User: The target is the VRR-NUC domain-containing protein from Pantoea, shown here as a stretch that may be one domain of it, and the binder is a nanobody.

Target sequence: MEMFRADDDWLKGYVARTGKGKNVLAQRNTKTNILGEIDKAQRASKKEVSPHKRALDALAKDPSLLKGHQEHFEQVRIFWHFEQHHPDIYLRLVATPNGGWRGQKAGGYMKAEGQKKSYPDMSLDMPKGVYHGMRIELKYGSNGLDEGQVRYLRQLREDGYHSVHCVGMTEAIEAIMAYWYLQPGQLLPPRERDLKWAA

Starting nanobody: QVQLQESGGGLVEAGGSLRLSCLGSGLAYILLKYGWFRQAPGKEREFVASINLVYNSTNYADSVKGRFTISRDNAKNTVYLQMSSLKPEDTAVYYCAGRRLSGPWVWGQGTQVTVSS

A model of the two together, with the target as the first chain:
């Protein structure tokens, strides 16, 4: 049984590997049922090492990779969790491209293509309860929201999304799971962390 | 405003079957881990079965493995305990419990199961 207490012991237990797998989600977006094709591609790719597992294996082999990258690895752990335990959520949970691409002009290219500073880190594209979807700003430690992030989170709530600020993977997974189990017409109560900006 | 309500208890002959239901109301949809527990007269409350929605996993006490099945119907926000091959030793008040990933357990009021020999 593996829980969200994947702290130092979990990190130490992985054999590190990095940067090898391809994201099969980008392959086939023609006239077919996209969700069905994504699910089929995900099942086929399970014979290959997950990019999330590979990143965590690399961290286990070289713990110094964590320094300055705690938020990155928390997001990797979130995606690895859902890939393992909730494929239906995993297929709909999408990371916002926020300059993680390592080209020499990656920031300029992404802004020209419409990337927005301060947009939330993850989107969950499934309507639940009264909401059109979920938007998640992920932080680590004591890092707070900046003004742009607050404005986006508020605007998304006005537009009918359930937007949240989560610190660490446990909060994010709990928030995502509570959202996922909403029945039609139900609302989520304000999270204590969100009271300062959402109320 | 999280409440759990059990139903489906009753009197049944040994070898018979019952299905217990645990209906969540109010904000019960935030609960991510559910369990069934039971308490016979004069004994301590004991674990029967659990379902962890985060890991999509189940667990059972040795005394009920192969006879009892825990499940959840997401559309009805209901957790079930399907009990088969019942024995007089299964006689108890059965409680449903649920919790978030962190925080206290929320308990139902219990439903009586009596297995006659």

Every structure and every outcome discussed here comes from a computer model's prediction; none has been tested at the bench. Counting residues sequentially along each chain, not by an antibody numbering scheme, what does the edit Tyr55→Asp in CDR2 do?

Expert: It is predicted to diminish binding, so the starting nanobody remains the parent. The model cannot settle on a placement for either version, which leaves no reliable contacts to explain the result. In general terms, the edit swaps a large aromatic ring for a small, negatively charged side chain, and losing the ring's packing surface may be what costs it.

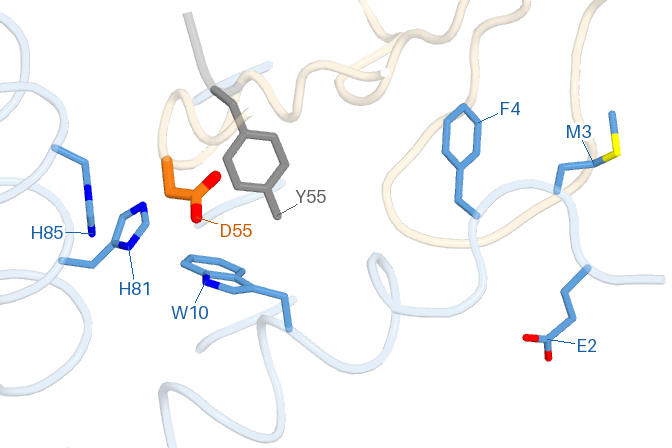
Close-up of Tyr55→Asp, with the old side chain in gray, the new one in orange, and the target's Glu2, Met3, Phe4, Trp10, His81 and His85 in blue. In every panel, a dashed line is a polar contact in that particular model; the text goes by what most predictions agree on, which may be fewer bonds.

User: One position along in CDR2, what about Asn56→Val?

Expert: This mutant is also predicted to destabilize the complex, and Asn56 stays. Again neither version has a dependable pose, so the contacts cannot say why. The chemical change is clear enough: asparagine can form hydrogen bonds through its side chain and valine cannot. That lost ability is a possible reason, no more.

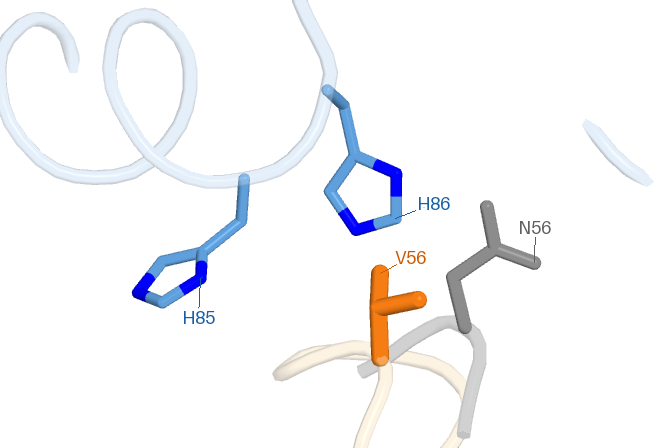
Close-up of Asn56→Val beside the target's His85 and His86.

User: Moving to CDR1, how does Tyr29→Lys fare?

Expert: Binding is predicted to diminish, and the parent is unchanged. Lysine replaces an aromatic ring with a long chain ending in a positive charge. With no trustworthy pose before or after, the most one can infer is that a charge is less welcome here than the tyrosine it replaces.

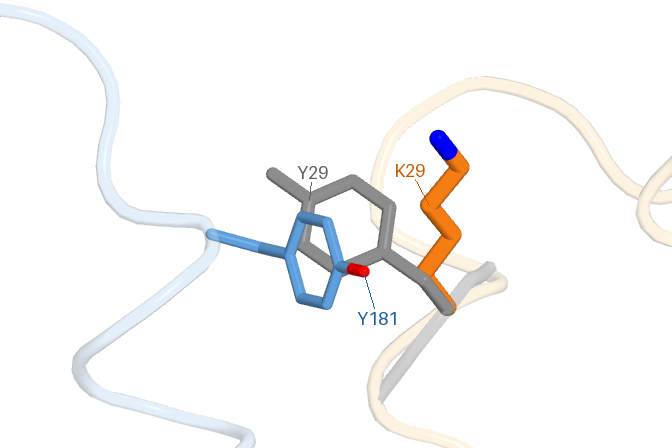
Close-up of Tyr29→Lys near the target's Tyr181, with the old binder laid onto the new pose.

User: And Leu53→Tyr, back in CDR2?

Expert: Here the prediction shows no real change in binding, so the edit is not carried forward. Tyrosine is bulkier than leucine and adds a hydroxyl group, yet the model registers neither help nor harm. Since the placement is uncertain in both versions, the contacts offer no explanation.

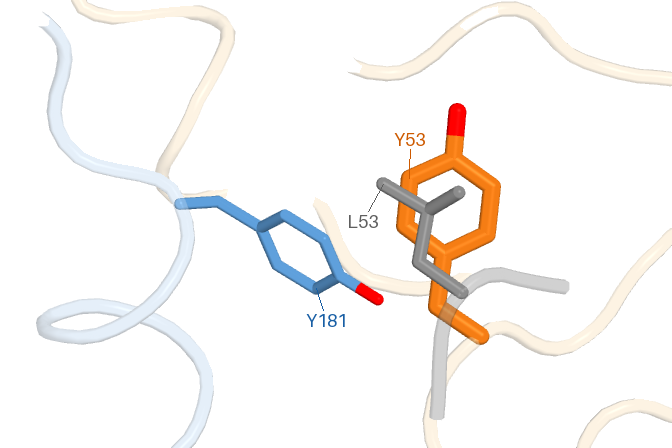
Close-up of Leu53→Tyr, with the target's Tyr181 drawn.

User: Now two edits together: Tyr29→Trp/Leu101→His, one in CDR1 and one in CDR3. What happens?

Expert: The double mutant is predicted to destabilize the complex, and both original residues stay. The first edit enlarges an aromatic side chain; the second replaces a greasy one with a polar ring. Either could be responsible, or both, because they were only tried as a pair and no settled pose exists to separate them.

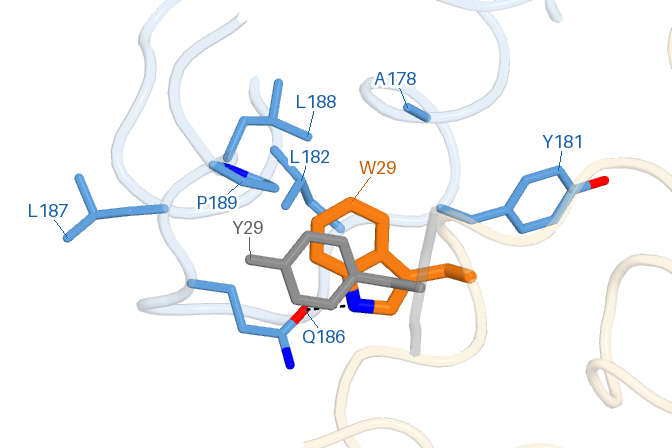
Close-up of the Tyr29→Trp edit, with the target's Ala178, Tyr181, Leu182, Gln186, Leu187, Leu188 and Pro189 drawn.

User: What does Asn52→Asp in CDR2 do?

Expert: It is predicted to boost binding, and this mutant becomes the new parent. The edit keeps nearly the same size but introduces a negative charge. Curiously, Asp52 has no lasting contact with the target in the model, so the gain cannot be traced to a new interaction. Its cause remains open.

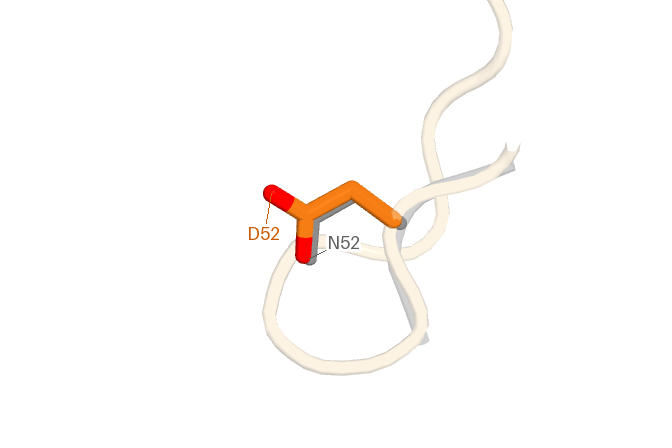
Close-up of Asn52→Asp, where no target residue is close enough to be drawn.

User: With Asp52 in place, what about Leu32→Ile in CDR1?

Expert: The mutant is predicted to bind less well than the parent, so Leu32 is kept. In the parent, Leu32 nestles against Glu174, Met177 and Tyr181, all on one helix of the target. With isoleucine, the model no longer gives a reliable placement. The two side chains are equally greasy but differently shaped, which suggests that fit matters here as well as oiliness.

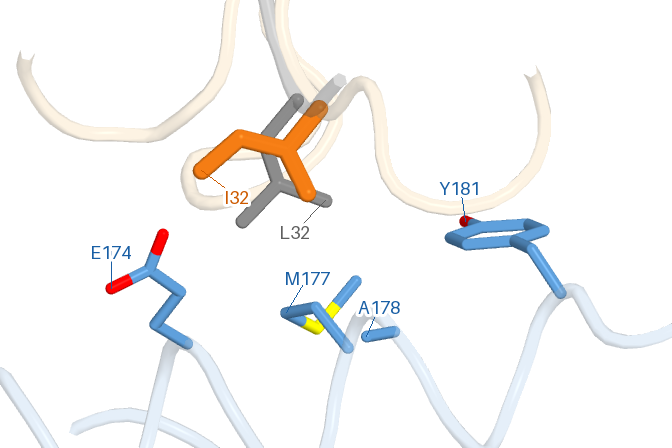
Close-up of Leu32→Ile against the target's Glu174, Met177, Ala178 and Tyr181.

User: Another pair: Leu27→Tyr/Tyr55→Phe, in CDR1 and CDR2. What is the outcome?

Expert: Together they are predicted to stabilize the complex, and both are carried into the new parent. At position 27, leucine and tyrosine each rest on the target's Pro189. At position 55, tyrosine and phenylalanine each pack on His81 and His85, but the backbone of Phe55 also gains a hydrogen bond to His85. Elsewhere, the backbone of the binder's Leu101 picks up one to Glu174. The new hydrogen bonds may account for the gain, though which edit deserves the credit cannot be told from the pair.

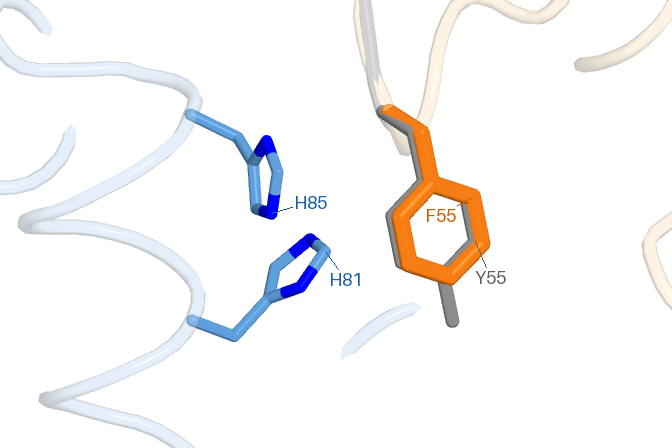
Close-up of the Tyr55→Phe edit beside the target's His81 and His85.

User: Would a larger ring at the same spot, Phe55→Trp, change anything?

Expert: Hardly: predicted binding is about level with the parent's, and Phe55 stays. Tryptophan still stacks its bulk on His81 and His85, although the hydrogen bond from the residue's backbone to His85 is gone. Retained aromatic packing probably makes up for that loss.

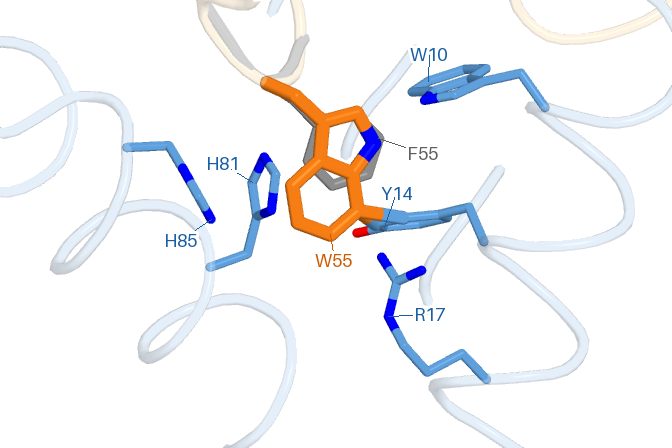
Close-up of Phe55→Trp, with the old binder laid onto the new pose and the target's Trp10, Tyr14, Arg17, His81 and His85 drawn.

User: And the opposite direction, Phe55→Ala?

Expert: That is predicted to diminish binding, so the parent stands. Alanine shows the reverse pattern: the backbone hydrogen bond to His85 survives, while the packing on His81 and His85 disappears. Set beside the tryptophan mutant, this suggests that the ring's bulk against the two histidines is worth more than the hydrogen bond.

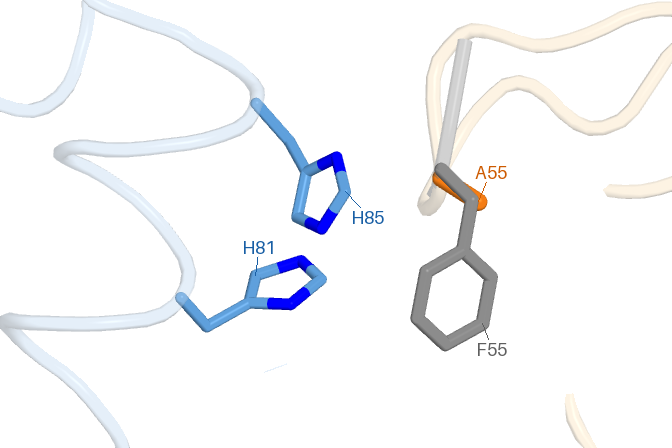
Close-up of Phe55→Ala, with the target's His81 and His85.

User: Position 29 again, now in the current parent: what does Tyr29→Met do?

Expert: Methionine is predicted to boost binding, and the mutant becomes the parent. The trade is not one-sided. Tyr29 packed on Tyr181, Leu182, Gln186, Leu187 and Leu188, and its side chain hydrogen-bonded to the backbone of Leu187. Met29 gives up that bond and the contact with Leu187, keeps the other four neighbors and adds Ala178. The binder also shifts in its pose, and its Tyr27 now reaches Leu188 as well as Pro189. A likely reason is that a flexible, nonpolar chain suits this largely greasy pocket.

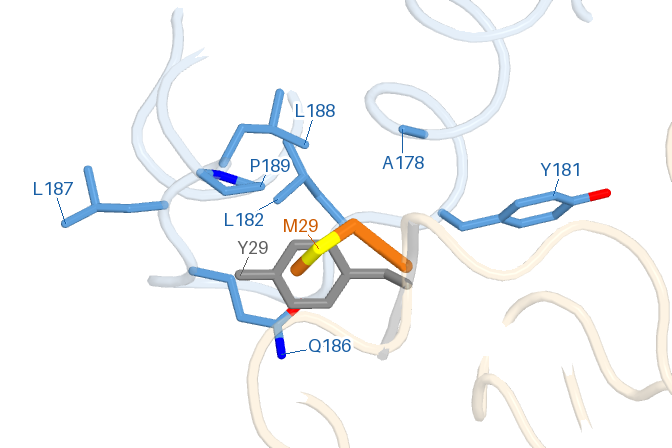
Close-up of Tyr29→Met among the target's Ala178, Tyr181, Leu182, Gln186, Leu187, Leu188 and Pro189.

User: What if that methionine becomes leucine while CDR3 changes too: Met29→Leu/Leu101→Lys?

Expert: This double mutant is predicted to destabilize the complex severely, and neither edit is kept. In the parent, Met29 sits among Ala178, Tyr181, Leu182, Gln186 and Leu188, while Leu101 packs on Glu174. Once both change, the model loses its confident placement altogether. Leucine is a mild substitution for methionine and lysine a drastic one for leucine, but the pair does not show how the damage divides between them.

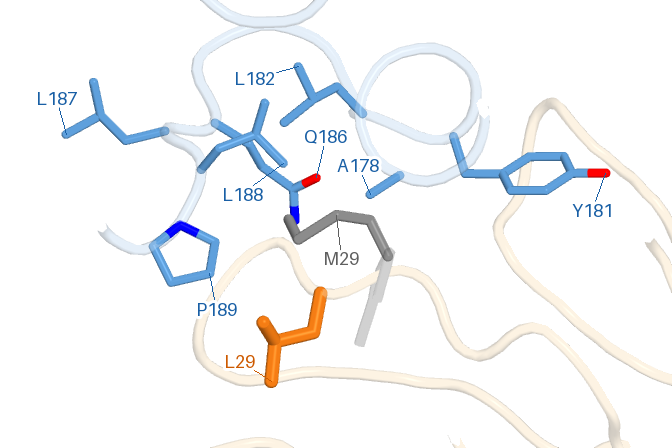
Close-up of the Met29→Leu edit, with the mutant laid onto the parent's pose and the target's Ala178, Tyr181, Leu182, Gln186, Leu187, Leu188 and Pro189 drawn.

User: Next to it in CDR3, how about Arg100→Tyr?

Expert: Predicted binding drops sharply, so Arg100 remains. The arginine forms a salt bridge with the target's Glu174, pairing a positive charge with a negative one. Tyrosine carries no such charge and keeps only a marginal contact with Glu174. Losing the charge pair is the most straightforward explanation for so large a fall.

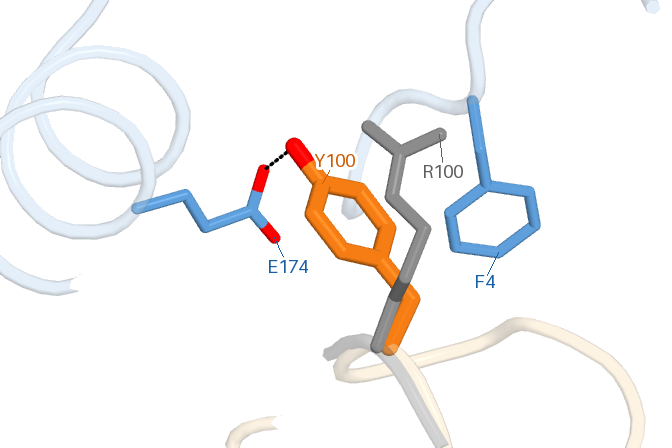
Close-up of Arg100→Tyr, with the old binder laid onto the new pose and the target's Phe4 and Glu174 drawn.

User: In CDR2, does Leu53→Ile matter?

Expert: Yes, it is predicted to diminish binding, and the leucine stays. Surprisingly, the edited residue's own contacts look the same: either side chain packs on Tyr181, and either backbone hydrogen-bonds to His86. The visible difference lies in CDR1, where the binder's Leu32 loses its packing on Tyr181. Perhaps the branched shape of isoleucine disturbs how the two residues share that tyrosine.

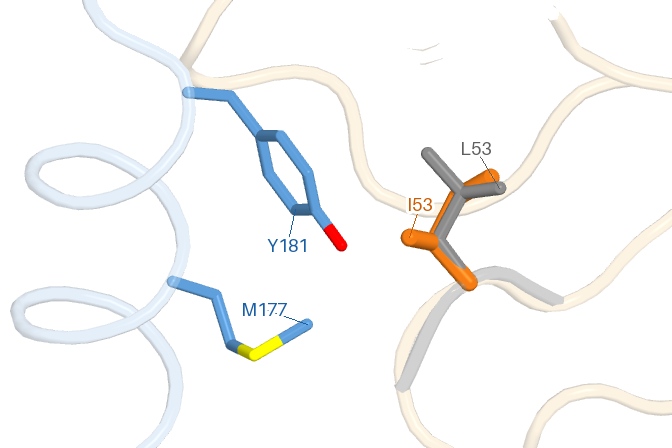
Close-up of Leu53→Ile near the target's Met177 and Tyr181, with the old binder laid onto the new pose.

User: What does taking the hydroxyl off Tyr27, that is Tyr27→Phe, do?

Expert: Essentially nothing: the mutant is predicted to bind about as well as the parent, which is retained. Both rings pack on Leu188 and Pro189, in the loop that follows the target's long helix. The hydroxyl appears to add little, leaving the aromatic surface as the probable contributor.

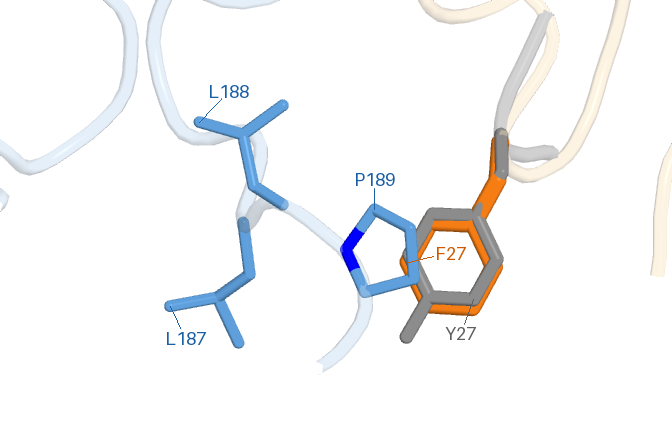
Close-up of Tyr27→Phe with the target's Leu187, Leu188 and Pro189.

User: And a charged side chain there, Tyr27→Arg?

Expert: The complex is predicted to be strongly destabilized, and Tyr27 stays. The parent's packing on Leu188 and Pro189 gives way to a binder the model cannot place with confidence. Arginine is long enough to reach, but its positive charge is probably a poor match for two nonpolar neighbors.

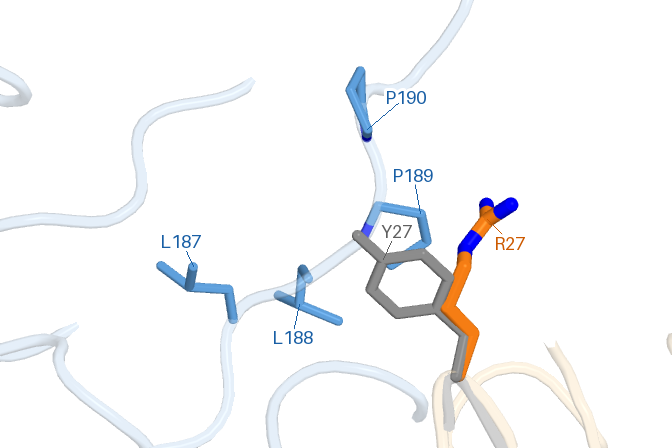
Close-up of Tyr27→Arg, with the mutant laid onto the parent's pose and the target's Leu187, Leu188, Pro189 and Pro190 drawn.

User: How does the pair Tyr27→Val/Arg100→His turn out?

Expert: It is predicted to weaken binding greatly, so the parent is unchanged. Valine offers far less surface than tyrosine to Leu188 and Pro189, and histidine is a less dependable positive partner for Glu174 than arginine. No confident pose survives. Both edits could plausibly hurt, and the pair cannot apportion the blame.

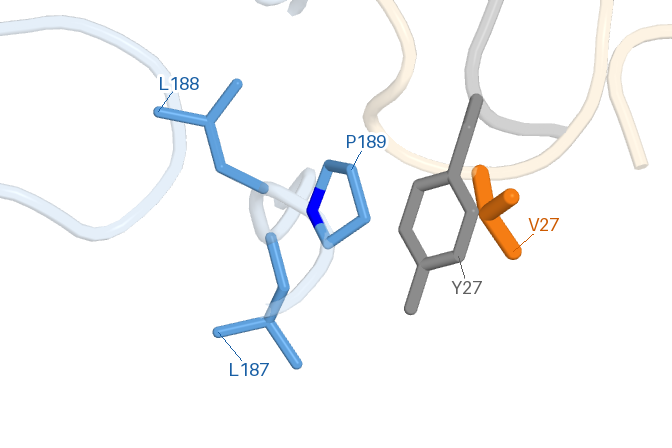
Close-up of the Tyr27→Val edit, with the mutant laid onto the parent's pose and the target's Leu187, Leu188 and Pro189 drawn.

User: What about Leu32→Glu in CDR1?

Expert: A large loss of binding is predicted, and Leu32 is retained. The leucine packs on Glu174, Met177 and Tyr181; with glutamate, the model finds no reliable placement. Putting a negative charge where the neighbors include the target's own Glu174 invites repulsion, a reasonable explanation for the collapse.

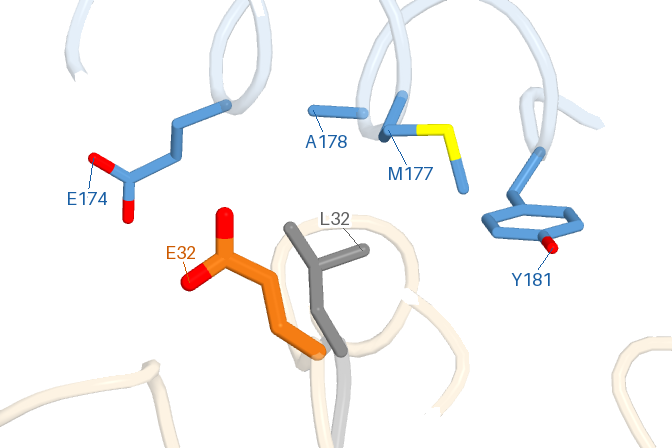
Close-up of Leu32→Glu, with the mutant laid onto the parent's pose and the target's Glu174, Met177, Ala178 and Tyr181 drawn.

User: Which design is best overall, then, and how does it differ from the start?

Expert: The best is the parent created by Tyr29→Met. It carries four changes from the start: Leu27→Tyr, Tyr29→Met, Asn52→Asp and Tyr55→Phe. It is predicted to bind far better than the starting nanobody, though the model is only moderately confident in its interface.

Best design: QVQLQESGGGLVEAGGSLRLSCLGSGYAMILLKYGWFRQAPGKEREFVASIDLVFNSTNYADSVKGRFTISRDNAKNTVYLQMSSLKPEDTAVYYCAGRRLSGPWVWGQGTQVTVSS

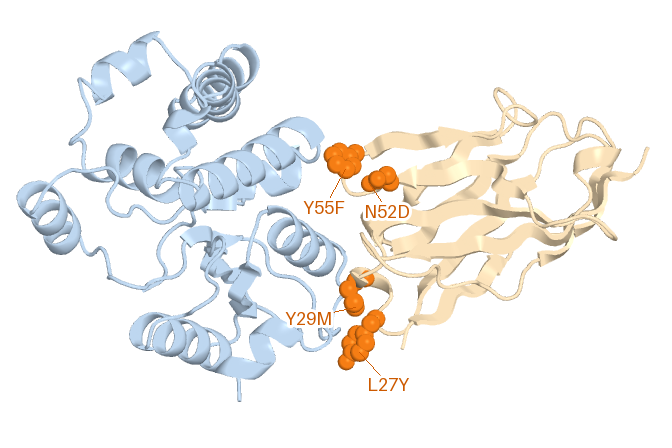
The whole complex of the best design, with the target in pale blue, the binder in pale orange, and the side chains that differ from the start as orange spheres.

User: So what does this target want from a binder?

Expert: The predictions favor a mostly greasy surface laid along the target's helix from Glu174 to Tyr181 and the loop after it, anchored by one positive charge. In CDR1, position 27 favors an aromatic ring, tyrosine or phenylalanine, against Leu188 and Pro189; arginine there is strongly disfavored. Position 29 favors methionine over tyrosine, while lysine did poorly in an earlier parent; leucine and tryptophan were tried only alongside other edits, so their own effects are unclear. Position 32 favors leucine specifically, with isoleucine worse and glutamate much worse.

In CDR2, leucine at 53 is preferred to isoleucine, while tyrosine looked neutral before the pose was settled. Position 55 wants a large aromatic side chain against His81 and His85, not alanine or aspartate. Asn56 is worth keeping: in the best design its side chain hydrogen-bonds to the backbone of His85, and valine did worse. Aspartate at 52 helps for reasons the contacts do not reveal.

In CDR3, Arg100 should stay to pair with Glu174. Leu101 packs on that same residue, but its replacements were only ever tested in pairs, so the case for keeping it is weaker. Above all, the predictions advise against placing charges in the greasy contacts or giving up the one charge that has a partner.